The target is the toxin Doc.

Target sequence: MTCVYLSAEDVVGIARSARGHALLVHDLGLVAEAAYRPSSAHSGKDVYPSVVEKAAALLQSLAYRRPFVDRNKRTAWLSCVTFLAMNGVQLRPDIDAAERLVVAVATGETDEVEVIARGLRELISSDVS

Starting minibinder: DEEREEFEEVLEKIVKEYLEARGVSPEEAEKKVERAISEVLEAFDMVEKFSKHTSAFDKRLLD

Modelled complex:
């Protein structure tokens, strides 16, 4: 029932693994904001009500704001997939669609969470039992 | 493949810590971690192959 969120430490760990050696962080505050954003609430209500919209917010915060020196898109994608998996949502492998979505988010071409979430939903496995 | 192994270790830590905090037994946590890791590693392999096939994608946004 309760959604599982990644902490800033979790995101840093994912980023470190994606680099394979010393991790350089531009702005640790941006990492913390990215990790917090999926759980954002206004007047006691979630800003991002679905798991997929929460994942989209996480992806955007990491890919677009680039808290790390490098590998921000890779970190954003892996964090997003990890978050979804921990919440019971599996994405089907579609390398072209995933690339297109992540690049559009990173460049700001797609800047609305609802649109990003729609892209993620198209990647979700049809086996939802 | 060193990156893949490090990512797998990070995932195991994240998922295991979360499940233990929720009071899931170590045996049950390990099974759920294994399943989740398998699913996410498939996504990691996809990103890895993408990076090798489109270096411009990886290079441009390494920042």
């Amino acid at each position: 029932m309760t959604c599982v969120y990644l902490s800033a430490e979790d995101v840093v760990g994912i980023a470190r693994s994606a680099r394979g050696h010393a991790l350089l962080v531009h702005d640790l505050g941006l990492v913390a904001e990215a990790a917090y954003r999926p759980s954002s609430a206004h007047s006691g209500k979630d800003v991002y009500p679905s798991v997929v919209e929460k994942a989209a917010a996480l992806l955007q915060s990491l890919a677009y704001r680039r808290p790390f020196v490098d590998r921000n898109k890779r970190t954003a994608w892996l964090s997003c997939v990890t978050f979804l998996a921990m919440n019971g949502v599996q994405l089907r492998p579609d390398i072209d669609a995933a690339e297109r979505l992540v690049v559009a988010v990173a460049t700001g071409e797609t800047d609305e969470v609802e649109v990003i979430a729609r892209g993620l939903r198209e990647l979700i496995s049809s086996d939802v039992s | 493949d060193e990156e893949r192994e490090e990512f797998e270790e990070v995932l195991e830590k994240i998922v295991k810590e979360y499940l233990e905090a929720r009071g899931v037994s170590p045996e049950e946590a390990e099974k759920k971690v294994e399943r989740a890791i398998s699913e996410v590693l498939e996504a990691f392999d996809m990103v890895e192959k993408f990076s090798k096939h489109t270096s411009a994608f990886d290079k441009r946004l390494l920042d």

Every structure and every effect on binding here is a computational prediction, not a measurement.

Problem: What does swapping the binder's alanine 36 to valine do to its affinity for Doc?

Solution: It raises predicted affinity, and this variant becomes the incumbent, the design that further swaps build on. The starting binder has no reliable placement on Doc, but now Val36, in its second helix, rests against target Ala85 and Met86. The larger side chain plausibly fills out a hydrophobic contact.

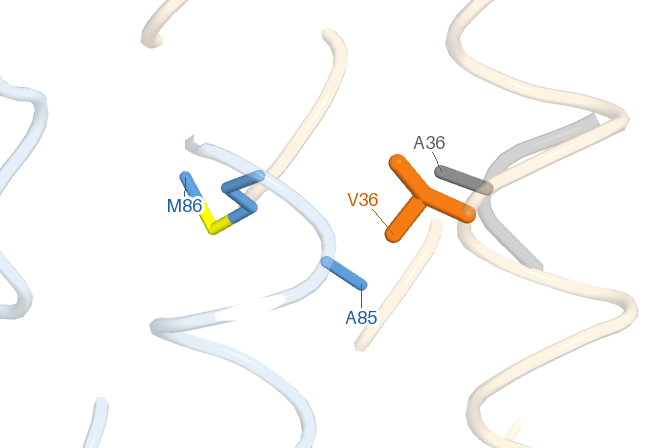
Alanine 36 to valine beside target Ala85 and Met86, with the old side chain gray, the new one orange and target residues blue. Here and below, any dashes link polar atoms that lie close in one sampled model; a bond that most other predictions lack is treated as absent in the text.

Problem: How is binding affected by glutamate 39 to lysine, glutamate 48 to isoleucine and aspartate 58 to serine?

Solution: Negatively, by prediction, so the incumbent stays. Beforehand, second-helix Glu39 lies against target Gln90, Glu48 grazes target Arg74, and loop residue Asp58 has no consistent partner. Afterward, the binder's placement is uncertain. Losing negative charge may matter, but no single swap can be blamed.

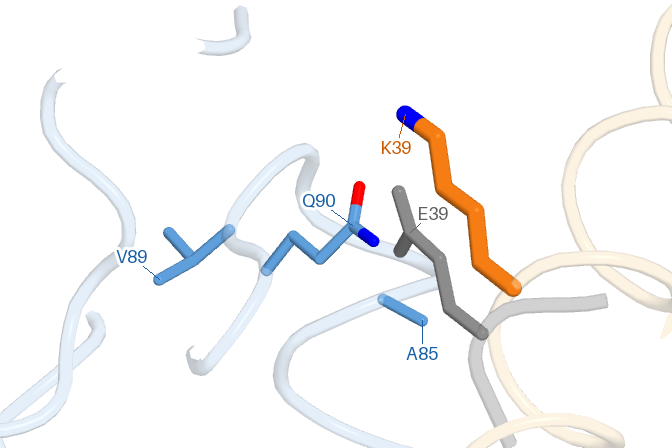
Glutamate 39 to lysine, with target Ala85, Val89 and Gln90.

Problem: Is this binder improved by phenylalanine 7 to tyrosine?

Solution: It appears not; predicted binding worsens sharply, and the swap is dropped. Phe7, in the first helix, nestles against target Ile14, Ser17 and Leu78, whereas the variant finds no convincing fit. Tyrosine adds only a hydroxyl, which may be costly to bury in this largely hydrophobic patch.

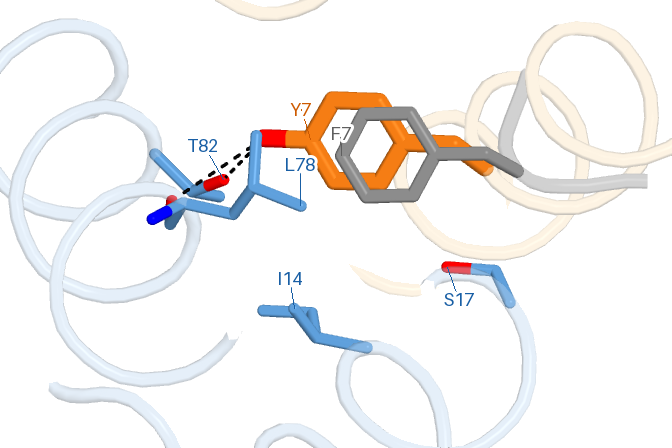
Phenylalanine 7 to tyrosine, with target Ile14, Ser17, Leu78 and Thr82.

Problem: Up, down or flat: where does leucine 62 to tryptophan send binding?

Solution: Up, in the prediction, giving a new incumbent. In the binder's tail loop, Leu62 only brushes target Arg71 and Lys73. Trp62 settles against target Arg74, Trp77, Ile95, Ala98, Glu99 and Val102, and makes a backbone-to-backbone hydrogen bond with that arginine. The broad ring seems to fill space that leucine leaves empty, outweighing a lost backbone hydrogen bond from binder Arg60 to target Lys73.

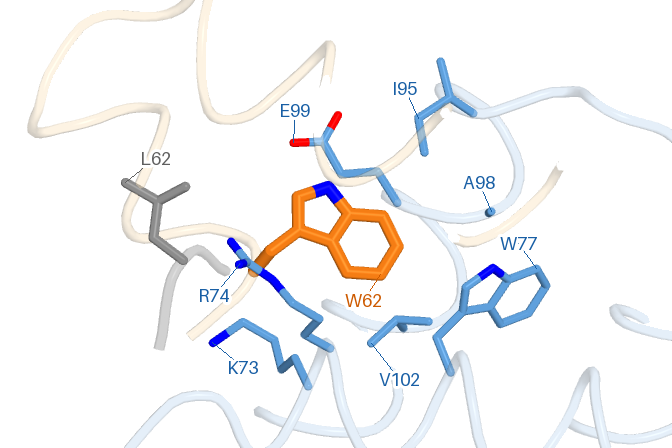
Leucine 62 to tryptophan, with target Arg74, Trp77, Ile95, Ala98, Glu99 and Val102.

Problem: Suppose we swap isoleucine 14 to arginine. What happens to binding?

Solution: Predicted binding stays put, as does the incumbent. The binder's first-helix Ile14 touches target Asp10, Ile14 and Met86. Arg14 instead forms a salt bridge with target Asp10 and a hydrogen bond to the backbone of target Tyr5. The binder shifts, and its Phe7 trades target Ser17 and Leu78 for Gly13, so gains and losses may cancel.

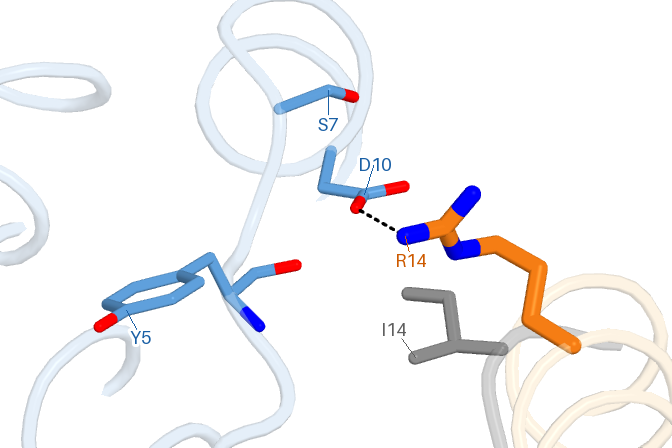
Isoleucine 14 to arginine, with the old binder laid onto the new pose, near target Tyr5, Ser7 and Asp10.

Problem: Is phenylalanine 7 to glutamate deleterious, neutral or advantageous?

Solution: Strongly deleterious to predicted binding, so Phe7 stays. Its contacts with target Ile14, Ser17 and Leu78 give way to an uncertain pose. A charged carboxylate is probably a poor substitute for a nonpolar ring here.

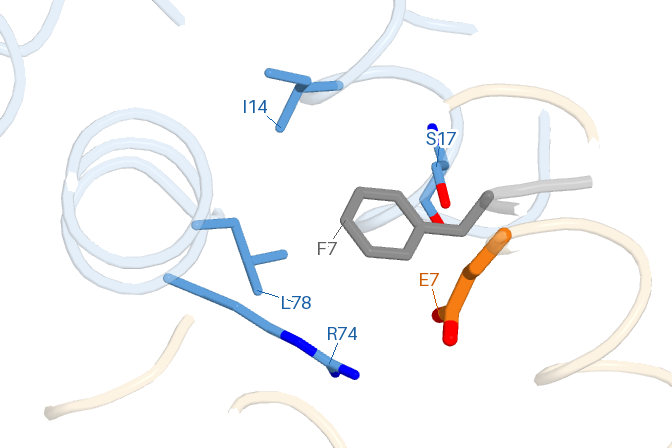
Phenylalanine 7 to glutamate, with target Ile14, Ser17, Arg74 and Leu78.

Problem: What does glutamate 6 to alanine do to affinity?

Solution: Nothing meaningful; computed affinity holds steady and the incumbent remains. Either side chain merely skims target Ser17 from the first helix, so there seems little to lose.

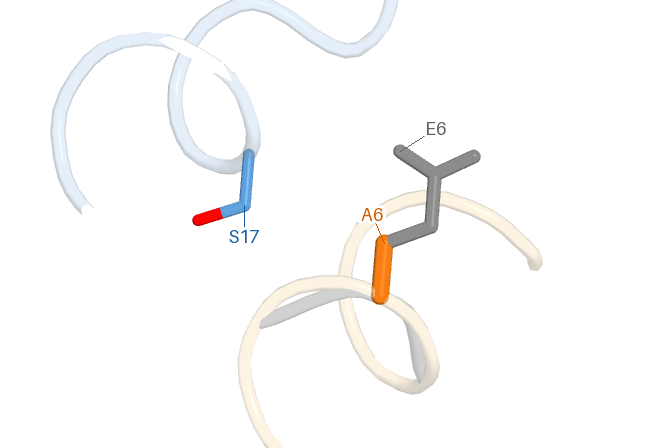
Glutamate 6 to alanine, with target Ser17.

Problem: How is binding affected by phenylalanine 7 to tyrosine together with leucine 61 to phenylalanine?

Solution: Very negatively, by prediction, and neither swap is kept. Tyr7 retains phenylalanine's contacts and adds a hydrogen bond to target Thr82. In the tail, Phe61 keeps leucine's contacts with target Lys73 and Glu99 and adds Val103. However, binder Trp62 loses target Ile95 and Ala98. That loss may contribute, and tyrosine's earlier showing makes it a suspect too. New contacts do not guarantee a better design.

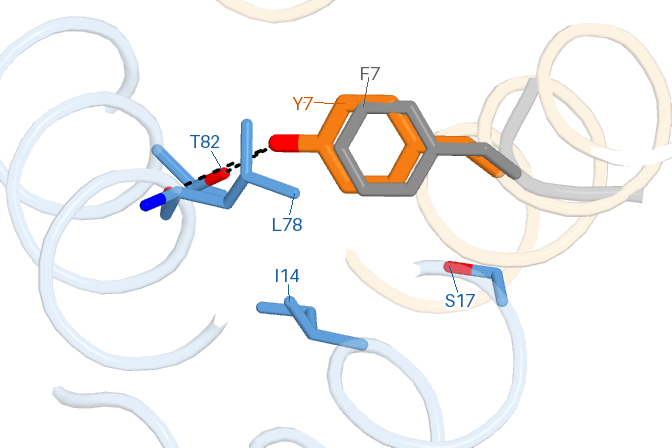
Phenylalanine 7 to tyrosine, with target Ile14, Ser17, Leu78 and Thr82.

Problem: Is this binder improved by leucine 11 to arginine, valine 36 to isoleucine and methionine 46 to alanine?

Solution: It appears not; modelled binding is far worse, and the incumbent stands. Before the swaps, first-helix Leu11 meets target Thr82, Val36 meets target Ala85 and Met86, and second-helix Met46 lies along target Pro93, Asp94 and Ile95. The variant has no dependable placement. Buried charge, crowding or lost packing could each be responsible.

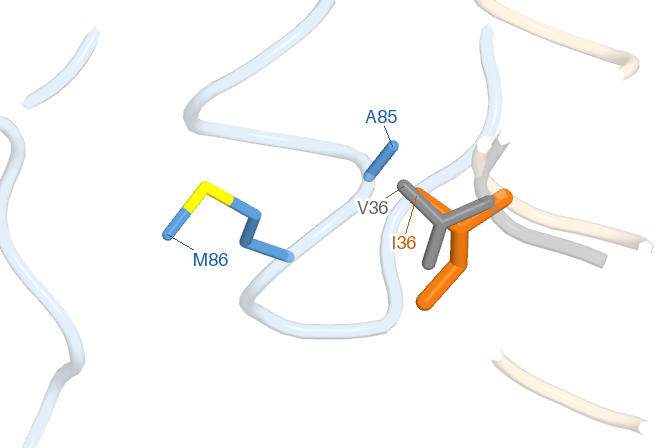
Valine 36 to isoleucine, with target Ala85 and Met86.

Problem: Up, down or flat: how does binding respond to glutamate 6 to arginine, tyrosine 18 to asparagine and alanine 43 to histidine?

Solution: Up, as computed, and all three join the incumbent. In the second helix, Ala43 touches only target Val81. His43 also reaches target Trp77, Leu91 and Pro93, hydrogen bonding to the tryptophan and the leucine's backbone. First-helix Asn18 keeps tyrosine's contact with target Val4 and exchanges target Met86 for a hydrogen bond to Asp10. Binder Arg6 stays peripheral. His43 looks influential, though this variant cannot separate the three.

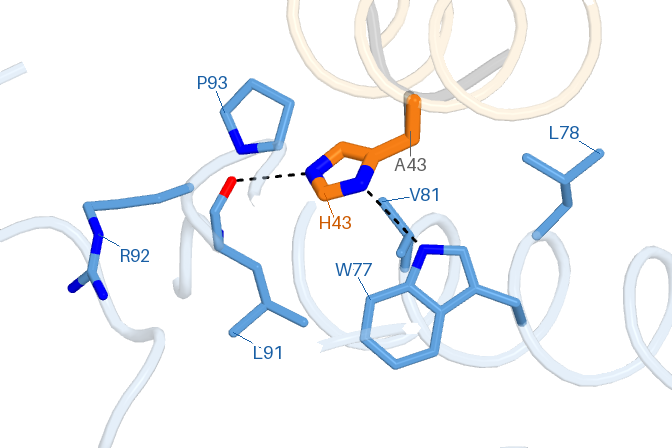
Alanine 43 to histidine, with target Trp77, Val81, Leu91 and Pro93.

Problem: Suppose we swap arginine 22 to glutamate, glutamate 48 to aspartate and leucine 61 to alanine. What happens to binding?

Solution: Predicted binding stays put, and nothing is carried forward. First-helix position 22 still touches target Val4, while its hydrogen bond moves from the backbone of target Cys3 to Thr2. The shorter Asp48 loses a salt bridge with target Arg74, and Ala61 loses a backbone hydrogen bond to target Lys73. New contacts from binder Glu3 to target Ala18 and Arg19 may compensate.

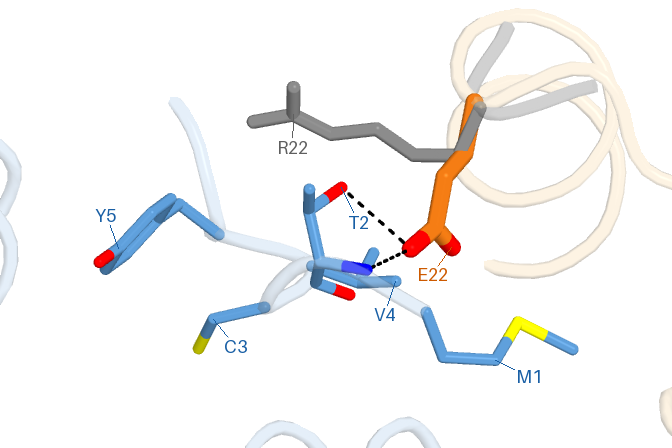
Arginine 22 to glutamate, with target Thr2, Cys3 and Val4.

Problem: Is arginine 22 to glutamine deleterious, neutral or advantageous?

Solution: Neutral for predicted binding, so Arg22 stays. Gln22 also leans on target Val4 and hydrogen bonds to the target backbone, at Thr2 instead of Cys3. Positive charge seems unnecessary here.

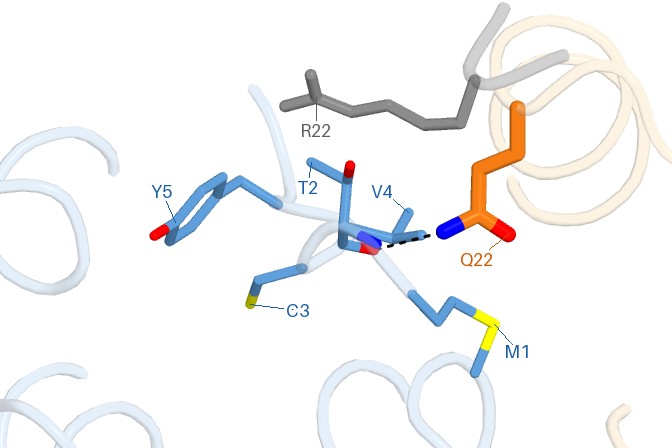
Arginine 22 to glutamine, with target Thr2, Cys3 and Val4.

Problem: What does glutamate 48 to glutamine do to affinity?

Solution: Nothing meaningful; expected affinity holds steady and the incumbent is unchanged. The salt bridge with target Arg74 becomes a hydrogen bond, which apparently serves about as well.

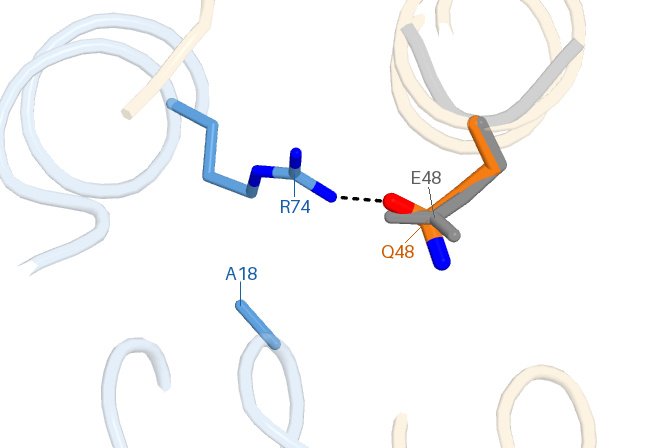
Glutamate 48 to glutamine, with target Ala18 and Arg74.

Problem: How is binding affected by glutamate 39 to isoleucine and phenylalanine 50 to alanine?

Solution: Positively, by prediction, making this variant the incumbent. Ile39 keeps glutamate's contact with target Gln90 and adds Ala85, which plausibly suits a nonpolar neighbor. Farther along the second helix, Ala50 touches target Ile95 as phenylalanine does, while binder Leu61 gains target Val103. Either swap, or both, could account for the gain.

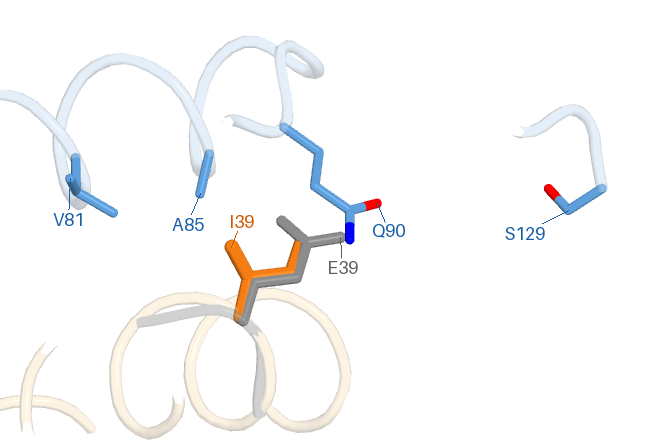
Glutamate 39 to isoleucine, with target Val81, Ala85 and Gln90.

Problem: Is this binder improved by leucine 61 to isoleucine and aspartate 63 to asparagine?

Solution: It appears not; modelled binding hardly changes, and neither is adopted. Ile61 keeps target Glu99 but loses Val103. Asn63 trades a salt bridge with target Arg74 for a backbone hydrogen bond to target Lys73. These tail positions seem forgiving.

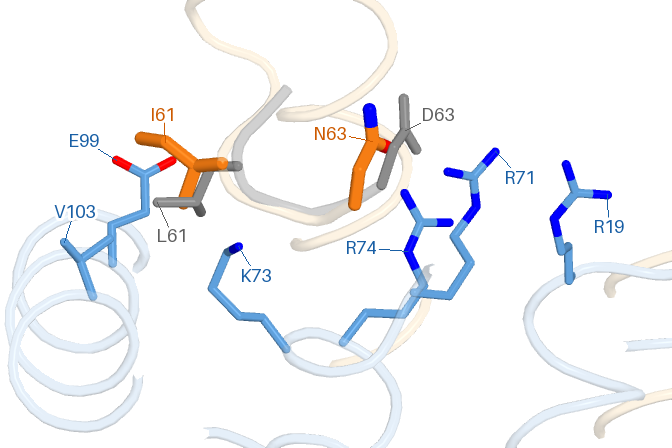
Aspartate 63 to asparagine and leucine 61 to isoleucine, with target Lys73, Arg74, Glu99 and Val103.

Problem: Up, down or flat: where does histidine 43 to isoleucine send binding?

Solution: Down, in the prediction, so His43 stays. Ile43 still touches target Val81 and Pro93 but loses Trp77 and Leu91, hydrogen bonds included. Binder Met46 also loses target Asp94. This site appears to reward a ring that can hydrogen bond over plain hydrophobic bulk.

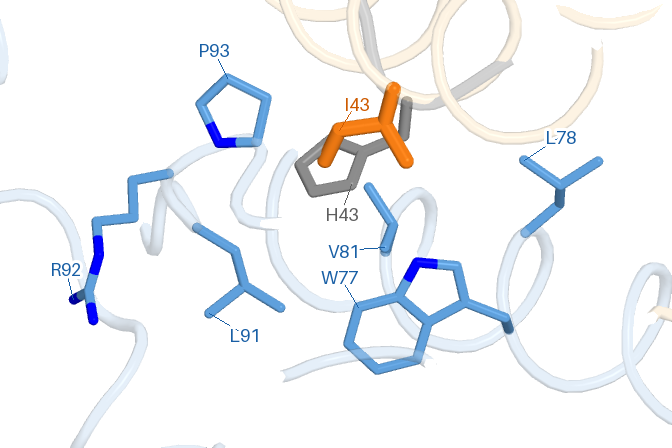
Histidine 43 to isoleucine, with target Trp77, Val81, Leu91 and Pro93.

The best design overall carries Arg6, Asn18, Val36, Ile39, His43, Ala50 and Trp62. Its predicted binding is far better than the starting binder's, and its interface is confidently modelled.

Final sequence: DEERERFEEVLEKIVKENLEARGVSPEEAEKKVERVISIVLEHFDMVEKASKHTSAFDKRLWD

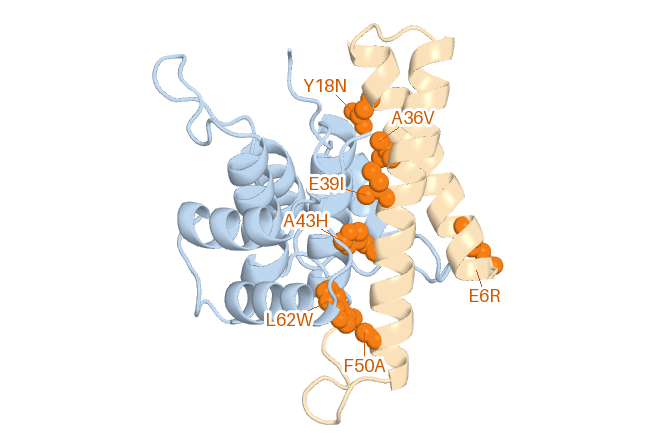
The final complex, with Doc pale blue, the binder pale orange and side chains that differ from the start as orange spheres.

So what does Doc want from a binder? The predictions favor three rings. Phe7 sits against target Ser17 and Leu78. His43 combines packing with hydrogen bonds at target Trp77 and Leu91. Trp62 spans the surface around target Arg74, Trp77, Ile95 and Val102. They also favor valine over alanine at binder position 36, facing target Ala85 and Met86. The binder's polar Asn18, nonpolar Ile39 and small Ala50 fit well, though each is supported only in combination.

Binder positions 6, 22, 48, 61 and 63 look more flexible, and salt bridges offer no clear predicted advantage. The things to avoid are a hydroxyl or negative charge at position 7 and isoleucine at 43. More tentatively, the predictions favor leaving the binder's hydrophobic Leu11 and Met46 intact.